# Mutations in a minibinder against a Gordonia TerD family protein

The target, a TerD family protein from Gordonia: MTTTPDRLAVITVAIEWDGARTPAGIDLDLAALVLGDDGTVLSDDYFAFFNQHDTPEKAVRLVGGNAHDPRESLTIDTLLLPPKAREVAIVVTVYDNADVFGRFEAATISAADSSCGALAEYSLSAGQPDVRALVYARLVLEDGKWRFRATAERHASLLSIASAFGVNT

The starting binder, 83 residues long: SREEKLREALEKLREEMEKEFEEIIRKGLGKILMIFILRDVLHRVLREYKDYLTDEDLYRIRERRDELFEEFKERYKEYEERQ

In silico complex, binder last:
Amino acid sequence: MTTTPDRLAVITVAIEWDGARTPAGIDLDLAALVLGDDGTVLSDDYFAFFNQHDTPEKAVRLVGGNAHDPRESLTIDTLLLPPKAREVAIVVTVYDNADVFGRFEAATISAADSSCGALAEYSLSAGQPDVRALVYARLVLEDGKWRFRATAERHASLLSIASAFGVNT
Amino acid sequence: SREEKLREALEKLREEMEKEFEEIIRKGLGKILMIFILRDVLHRVLREYKDYLTDEDLYRIRERRDELFEEFKERYKEYEERQ
């Protein structure tokens, strides 16, 4: 007997690149912002990034990206999102601000859902070689269901994205 | 020696973060911007010392960074409470 769920449950977003063939001193960051009905972050605590790995209910969690596991990933548990949440913006950016995705060898970002399987895969280095910050995708609450929308919206930096979504910077 | 270089790196990390924190408070900058600025300090220290240290040493510096970030976030909270 099998079940075939028709809605998203736990989304995992992962980034990978060839570290040996990528210049030293640059890195990719994953981040996410939980947004309300006005399109802004519910509070600064709902900006998950390199130094704030969990949102308060732990619906959004950032893991990995250390020397022993260079793959960063971010999980979004849709059941744990707070009642005011309407959207989750999923962000990938280059650290340091002097560099772009094209400087990375074979940089990719992918998303998969625990129930629905693969959602998207995208080459950052080939698809956006001159860009350093993307809103990769958005989860949007529509008719009581979370929907995944791949967007690839270009921005100048993680800080500019955070500010644009109402994080107090 | 390698041990001396590691000690220097850890001391420099704290010293530079202290300087930035004082400037952040003086300028009235936000907590999120502070975190970005302090990460830039780490990057500068790692770049300066990486050729003298093992990968394990560099990992330990990153662990120290996490401890320092929690310390500076707590100090920032205390500053906010006094405003």

In the starting model, binder helix 2 laid Ile32, Ile35 and Phe36 across a hydrophobic patch formed by the target's Phe47, Phe49, Phe50, Leu158, Leu159 and Val167. Further along, binder Arg39 formed a salt bridge with target Asp29, while helix 3 reached the target loops bearing Asn51, Ala67 and His68.

All structures and effects on binding described here were computed, not measured. Mutations always refer to the binder, and each variant was compared with the parent sequence, the best design up to that point.

## Ile35→Phe/His43→Leu

In helix 2, Ile35 packed on target Phe49, Phe50 and Asn51, and His43 on target Tyr95. Predicted binding was stronger, and this variant became the parent sequence. Phe35 retained Phe49 and Asn51, while Leu43 touched both Tyr95 and Asp96. Binder Arg39 traded its salt bridge for a hydrogen bond to the Tyr95 backbone. Either new side chain could have improved the packing against the target's aromatic rings.

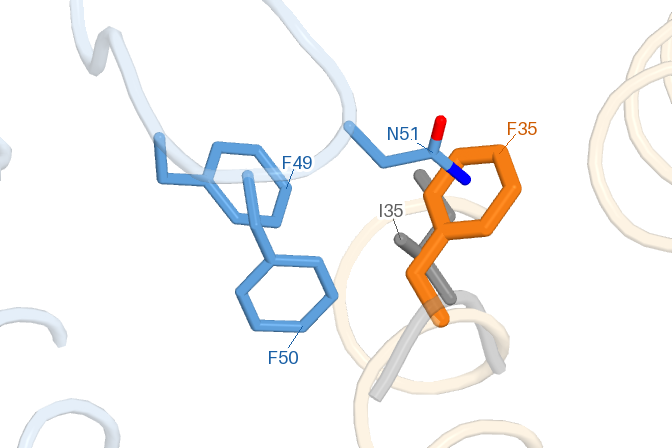
Ile35→Phe beside target Phe49, Phe50 and Asn51, with the old side chain gray, the new one orange and target residues blue. Throughout, dashed lines are the polar contacts of just the one model drawn; some don't hold up in repeat predictions, and the text doesn't count them.

## Phe35→Tyr/Leu43→Ile

Phe35 lay against target Phe49 and Asn51, and Leu43 against target Tyr95 and Asp96. The variant scored below the parent sequence. Both replacements kept the same partners, and two salt bridges even formed elsewhere, so the contacts did not explain the decline.

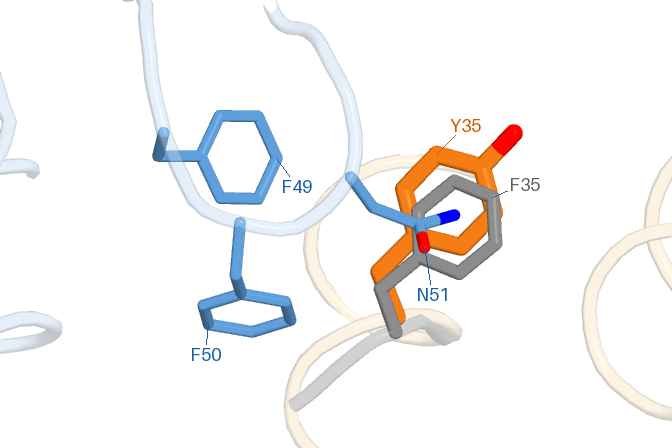
Phe35→Tyr with target Phe49, Phe50 and Asn51.

## Phe36→Val/Asp55→Trp

Phe36 sat amid target Phe47, Phe49, Phe50, Leu158 and Leu159, whereas Asp55, in helix 3, only grazed target Ala24. The calculation strongly disfavored the pair and could not place the binder reliably. Valine was probably too small to fill the space left by the ring, although the bulky tryptophan may also have interfered.

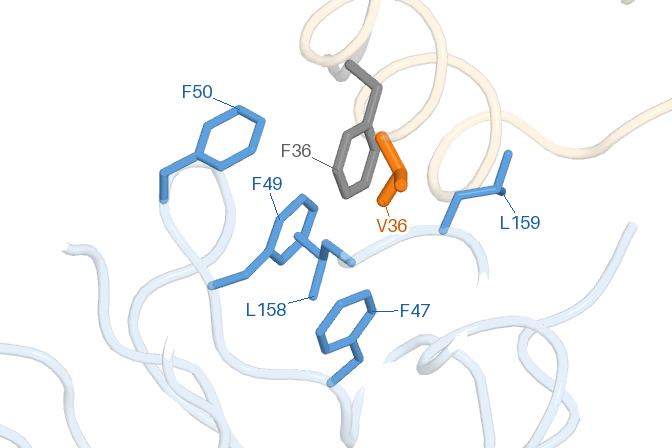
Phe36→Val among target Phe47, Phe49, Phe50, Leu158 and Leu159.

## Leu33→Tyr/Tyr59→Met

Leu33, in helix 2, brushed target Leu159 and Thr169, and Tyr59, in helix 3, made slight contact with target Ala67. Predicted binding was much weaker. Tyr33 kept only a marginal contact with Thr169, while Met59 packed on Ala67. Such modest changes did not account for so large a drop.

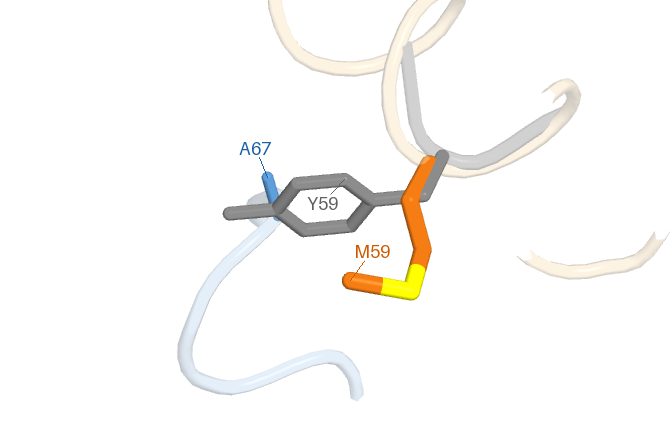
Tyr59→Met near target Ala67, with the old binder superposed on the new pose.

## Phe35→Gly/Phe36→Glu

These neighboring rings together covered target Phe47, Phe49, Phe50, Asn51, Leu158 and Leu159. The variant scored far below the parent sequence, with no dependable binding geometry. Glycine offers no side chain and tends to destabilize helices, and glutamate would bring a charge into a nonpolar patch, so both were plausible causes.

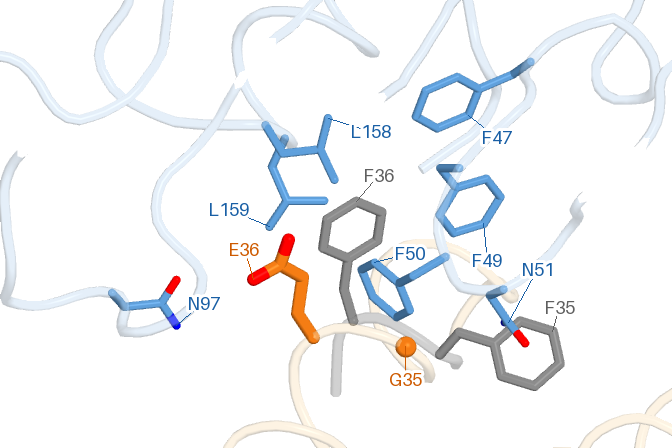
Phe35→Gly/Phe36→Glu at the target patch around Phe47, Phe49, Phe50, Leu158 and Leu159.

## Arg65→Tyr/Lys73→Phe

In helix 3, Arg65 skimmed target Gly65, Asn66, Ala67 and Tyr95, and Lys73 lightly touched target Asn51. Predicted binding was essentially unchanged, and the parent sequence was retained. Tyr65 hydrogen-bonded to Asn51, Phe73 found no lasting partner, and binder Lys31 and Arg39 gained salt bridges. The gains and losses may have been minor, or may have cancelled.

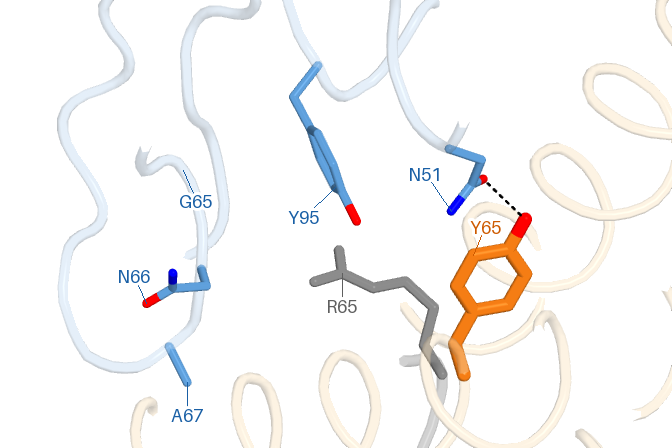
Arg65→Tyr with target Asn51, Gly65, Asn66, Ala67 and Tyr95.

## Gly30→Pro/Lys31→Arg

Gly30, in the loop before helix 2, had no persistent target contact, and Lys31 just reached target Gln52. The calculation favored this variant, and both mutations were carried forward. Pro30 packed on target Asn168 and Thr169, and binder Leu33 settled against Thr169. Arg31 formed a salt bridge with target Asp45 and a hydrogen bond to Gln52. Proline may have stiffened the entry to the helix while arginine secured the polar rim, but their contributions were not separated.

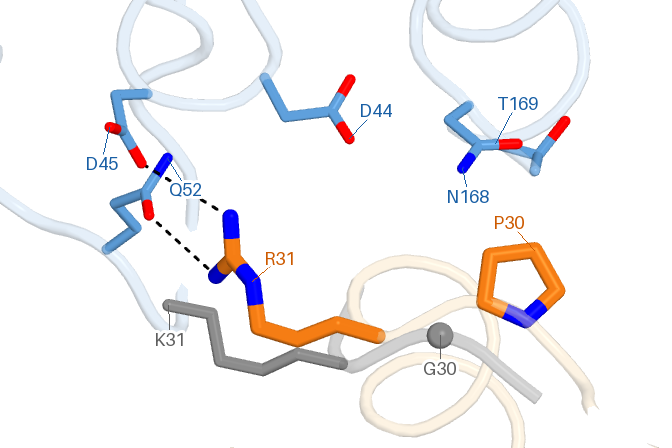
Gly30→Pro/Lys31→Arg with target Asp44, Asp45, Gln52, Asn168 and Thr169.

## Phe36→Leu/Glu56→Ile

Phe36 still occupied the target's cluster of phenylalanines and leucines, while Glu56, in helix 3, made no regular contact. Predicted binding fell sharply, and the binder's placement became uncertain. Leucine is hydrophobic but lacks the broad, flat face of a ring. Together with the valine and glutamate variants, this suggested a need for an aromatic residue here, although each carried a second mutation.

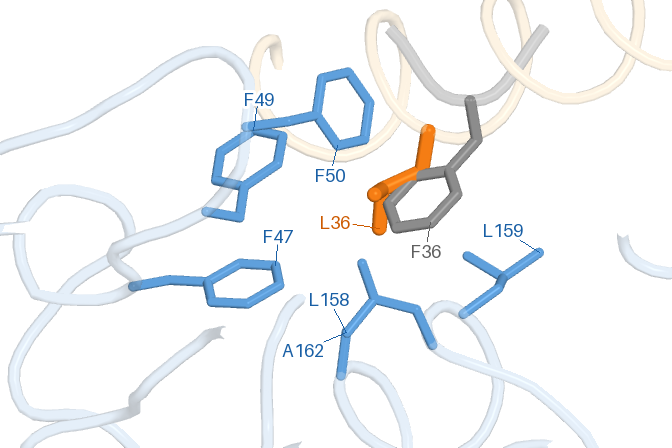
Phe36→Leu surrounded by target Phe47, Phe49, Phe50, Leu158, Leu159 and Ala162.

## Tyr59→Trp/Arg65→Tyr/Phe69→Asn

Along helix 3, Tyr59 now packed on target Ala67 and His68, Arg65 grazed target Tyr95, and Phe69 rested on target Phe50 and Asn51. This variant scored above the parent sequence and replaced it.

Trp59 kept both partners and added target Arg21, Thr22 and Pro23, its larger ring spanning two loops. Asn69 hydrogen-bonded to Asn51, while Tyr65 only brushed Phe50. Binder Asp55 and Leu58 also closed onto Pro23, and binder Asp40 gained a hydrogen bond to target Asn97. The wider footprint around tryptophan was a likely contributor, though no variant isolated it.

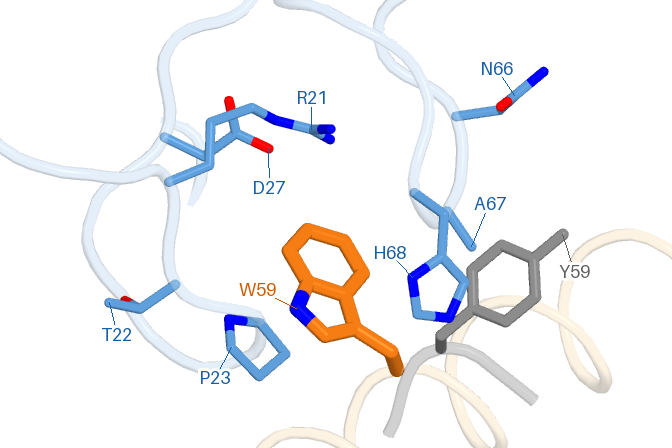
Tyr59→Trp with target Arg21, Thr22, Pro23, Ala67 and His68.

## Leu33→Gln/Lys73→Phe

Leu33 packed on target Leu159 and Thr169, and Lys73 hydrogen-bonded to the backbone of target Asn51. Predicted binding was weaker. Gln33 retained only Thr169, and Phe73, unable to donate that hydrogen bond, made no stable contact. Since Lys73→Phe had earlier appeared in a neutral variant, the lost leucine packing was a reasonable suspect, although Lys73 was more engaged in this parent sequence.

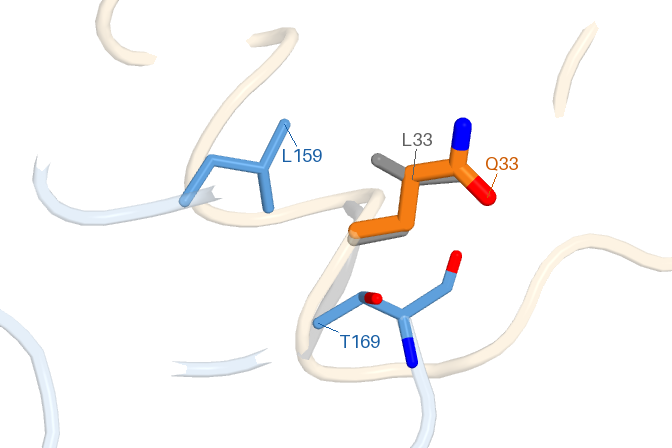
Leu33→Gln beside target Leu159 and Thr169.

## Phe35→Leu/Asp66→Thr

Phe35 contacted target Phe49 and Asn51, while Asp66, in helix 3, had no consistent partner. The variant was heavily disfavored by the calculation and yielded no trustworthy pose. Losing the ring may have cost some packing, but isoleucine had supported an interface here in the starting design, so the severity remained unexplained.

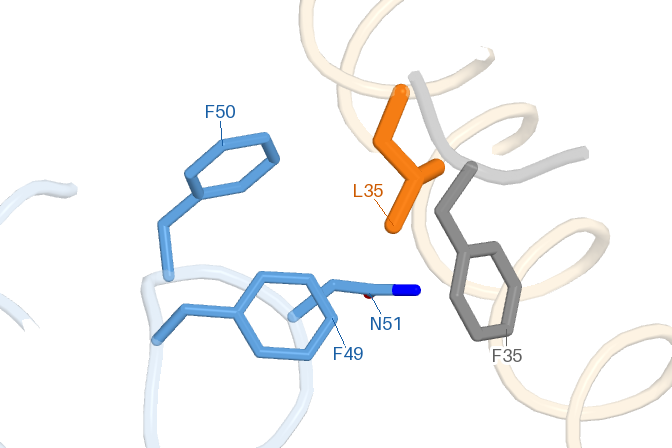
Phe35→Leu with target Phe49, Phe50 and Asn51.

## Arg47→Tyr/Arg62→Gln

Arg47, in helix 2, formed a salt bridge with target Asp96 and a hydrogen bond to target Asn97. Arg62, in helix 3, paired with target Asp27 and both packed on and hydrogen-bonded to target Pro23 (at its backbone) and Tyr95, despite the nearby positive charge of target Arg21. The variant scored below the parent sequence. Neither replacement held a target contact, and the hydrogen bond from binder Asp40 to Asn97 vanished. The acidic partners probably favored arginine's charge and reach.

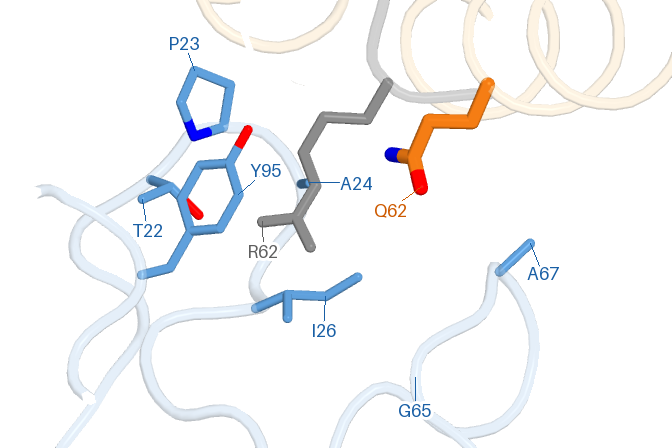
Arg62→Gln near target Thr22, Pro23, Ala24, Ala67 and Tyr95.

## Pro30→Met/Arg39→Gln/Lys50→Ala

Pro30 lay on target Asn168 and Thr169, and Lys50 grazed target Ala24. Arg39 paired with target Asp29 while packing on target Phe50 and Tyr95. Predicted binding was far weaker, and no convincing pose emerged. Shorter, neutral glutamine could not reproduce the salt bridge, but the loss of proline's rigidity may have mattered too.

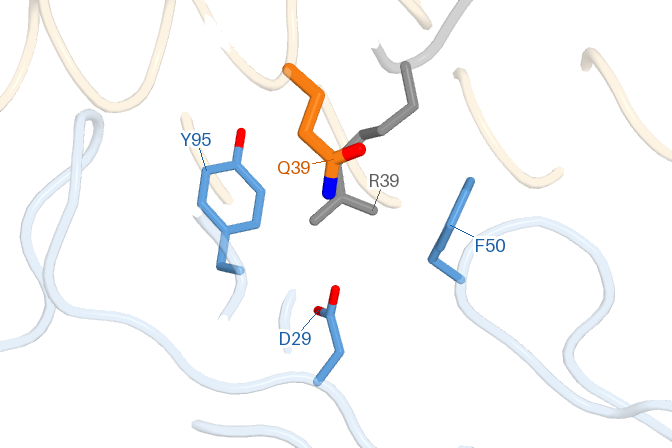
Arg39→Gln with target Asp29, Phe50 and Tyr95, the variant superposed on the earlier design's pose.

## Leu33→Tyr/Arg62→Ile/Glu63→Asp

Leu33 touched target Leu159 and Thr169, Arg62 linked target Pro23, Asp27 and Tyr95, and Glu63 brushed target Ala67. The calculation strongly disfavored the combination. Tyr33 kept only Leu159, Ile62 kept only its packing on Pro23, and Asp63 lost contact. Removing arginine's polar network was probably costly, though Leu33→Tyr had also appeared in an earlier large drop.

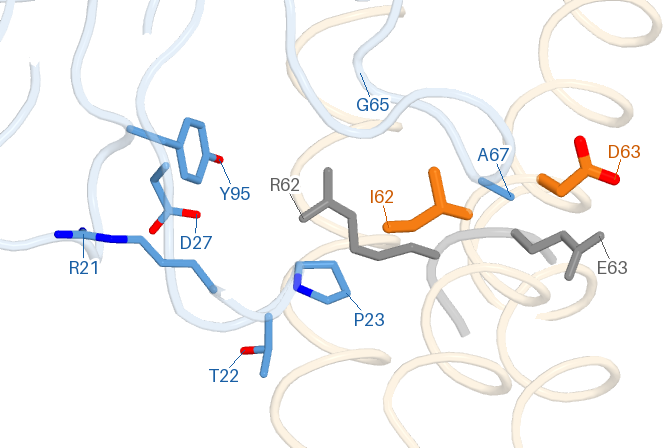
Arg62→Ile/Glu63→Asp near target Arg21, Pro23, Asp27, Ala67 and Tyr95.

## Arg39→Pro/Leu58→Pro

Arg39 engaged target Asp29, Phe50 and Tyr95, and Leu58 packed on target Pro23. This variant scored far below the parent sequence. Pro39 retained only Phe50, and Pro58 had no steady partner. Besides removing those contacts, the prolines probably distorted both helices, since proline lacks the amide hydrogen needed for helical hydrogen bonding.

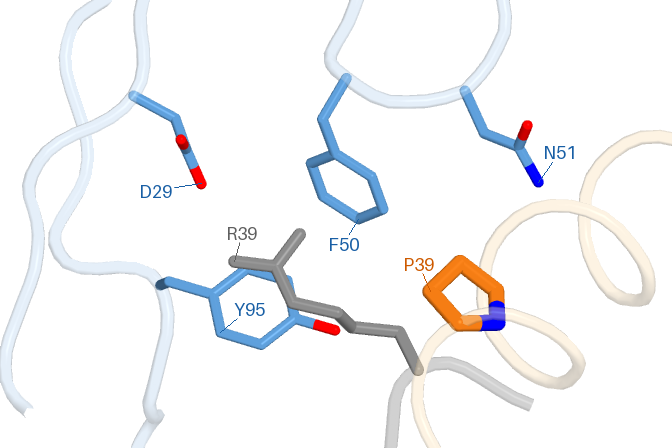
Arg39→Pro with target Asp29, Phe50, Asn51 and Tyr95.

## Phe35→Met/Trp59→Tyr/Asn69→His

Phe35 packed on target Phe49 and Asn51, Trp59 spanned target Arg21 to Pro23 plus Ala67 and His68, and Asn69 hydrogen-bonded to Asn51. Predicted binding weakened. Met35 and His69 preserved their predecessors' contacts, but Tyr59 reached only Ala67, and binder Asp55 and Leu58 left Pro23. This reversal of the earlier gains supported, without proving, a role for the larger tryptophan ring.

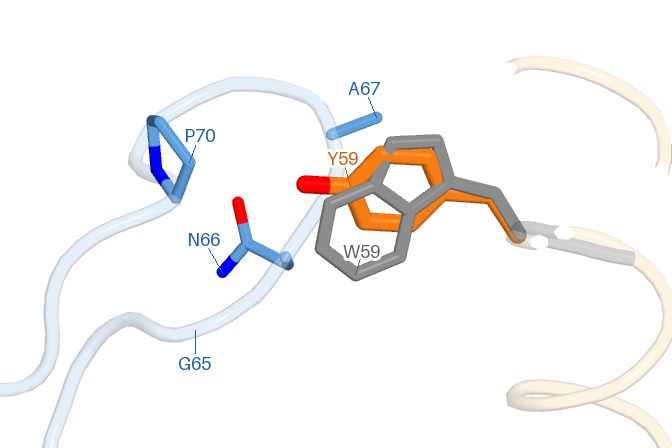
Trp59→Tyr near target Gly65, Asn66, Ala67 and Pro70, with the old binder superposed on the new pose.

## The final design

The best design carried Gly30→Pro/Lys31→Arg/Ile35→Phe/His43→Leu/Tyr59→Trp/Arg65→Tyr/Phe69→Asn. Its predicted binding was far stronger than that of the starting binder, and its interface was modelled with confidence.

Its sequence: SREEKLREALEKLREEMEKEFEEIIRKGLPRILMFFILRDVLLRVLREYKDYLTDEDLWRIRERYDELNEEFKERYKEYEERQ

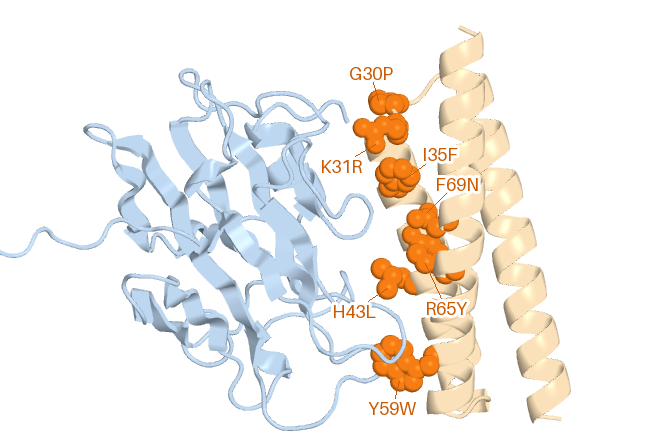
The final complex, with the target pale blue, the binder pale orange and side chains that differ from the start as orange spheres.

## What the predictions favored

Because mutations always came in groups, preferences at single positions remain inferences. The predictions favored a hydrophobic core on binder helix 2: Phe36 in the target's cluster of phenylalanines and leucines, flanked by Ile32, Leu33 and Phe35, with Leu43 against target Tyr95. At the edges, they favored binder Pro30 against target Asn168 and Thr169, and a large ring, Trp59, between the target's Pro23 and Ala67 loops.

Around this packing, the calculation preferred long, positive side chains, with binder Arg31, Arg39, Arg47 and Arg62 meeting target Asp45, Asp29, Asp96 and Asp27, respectively. Binder Asn69 and Lys73 supplied hydrogen bonds to target Asn51.

The predictions argued against smaller or charged residues at binder position 36, tyrosine or glutamine at 33, neutral replacements for Arg39, Arg47 and Arg62, and proline in the middle of either interface helix.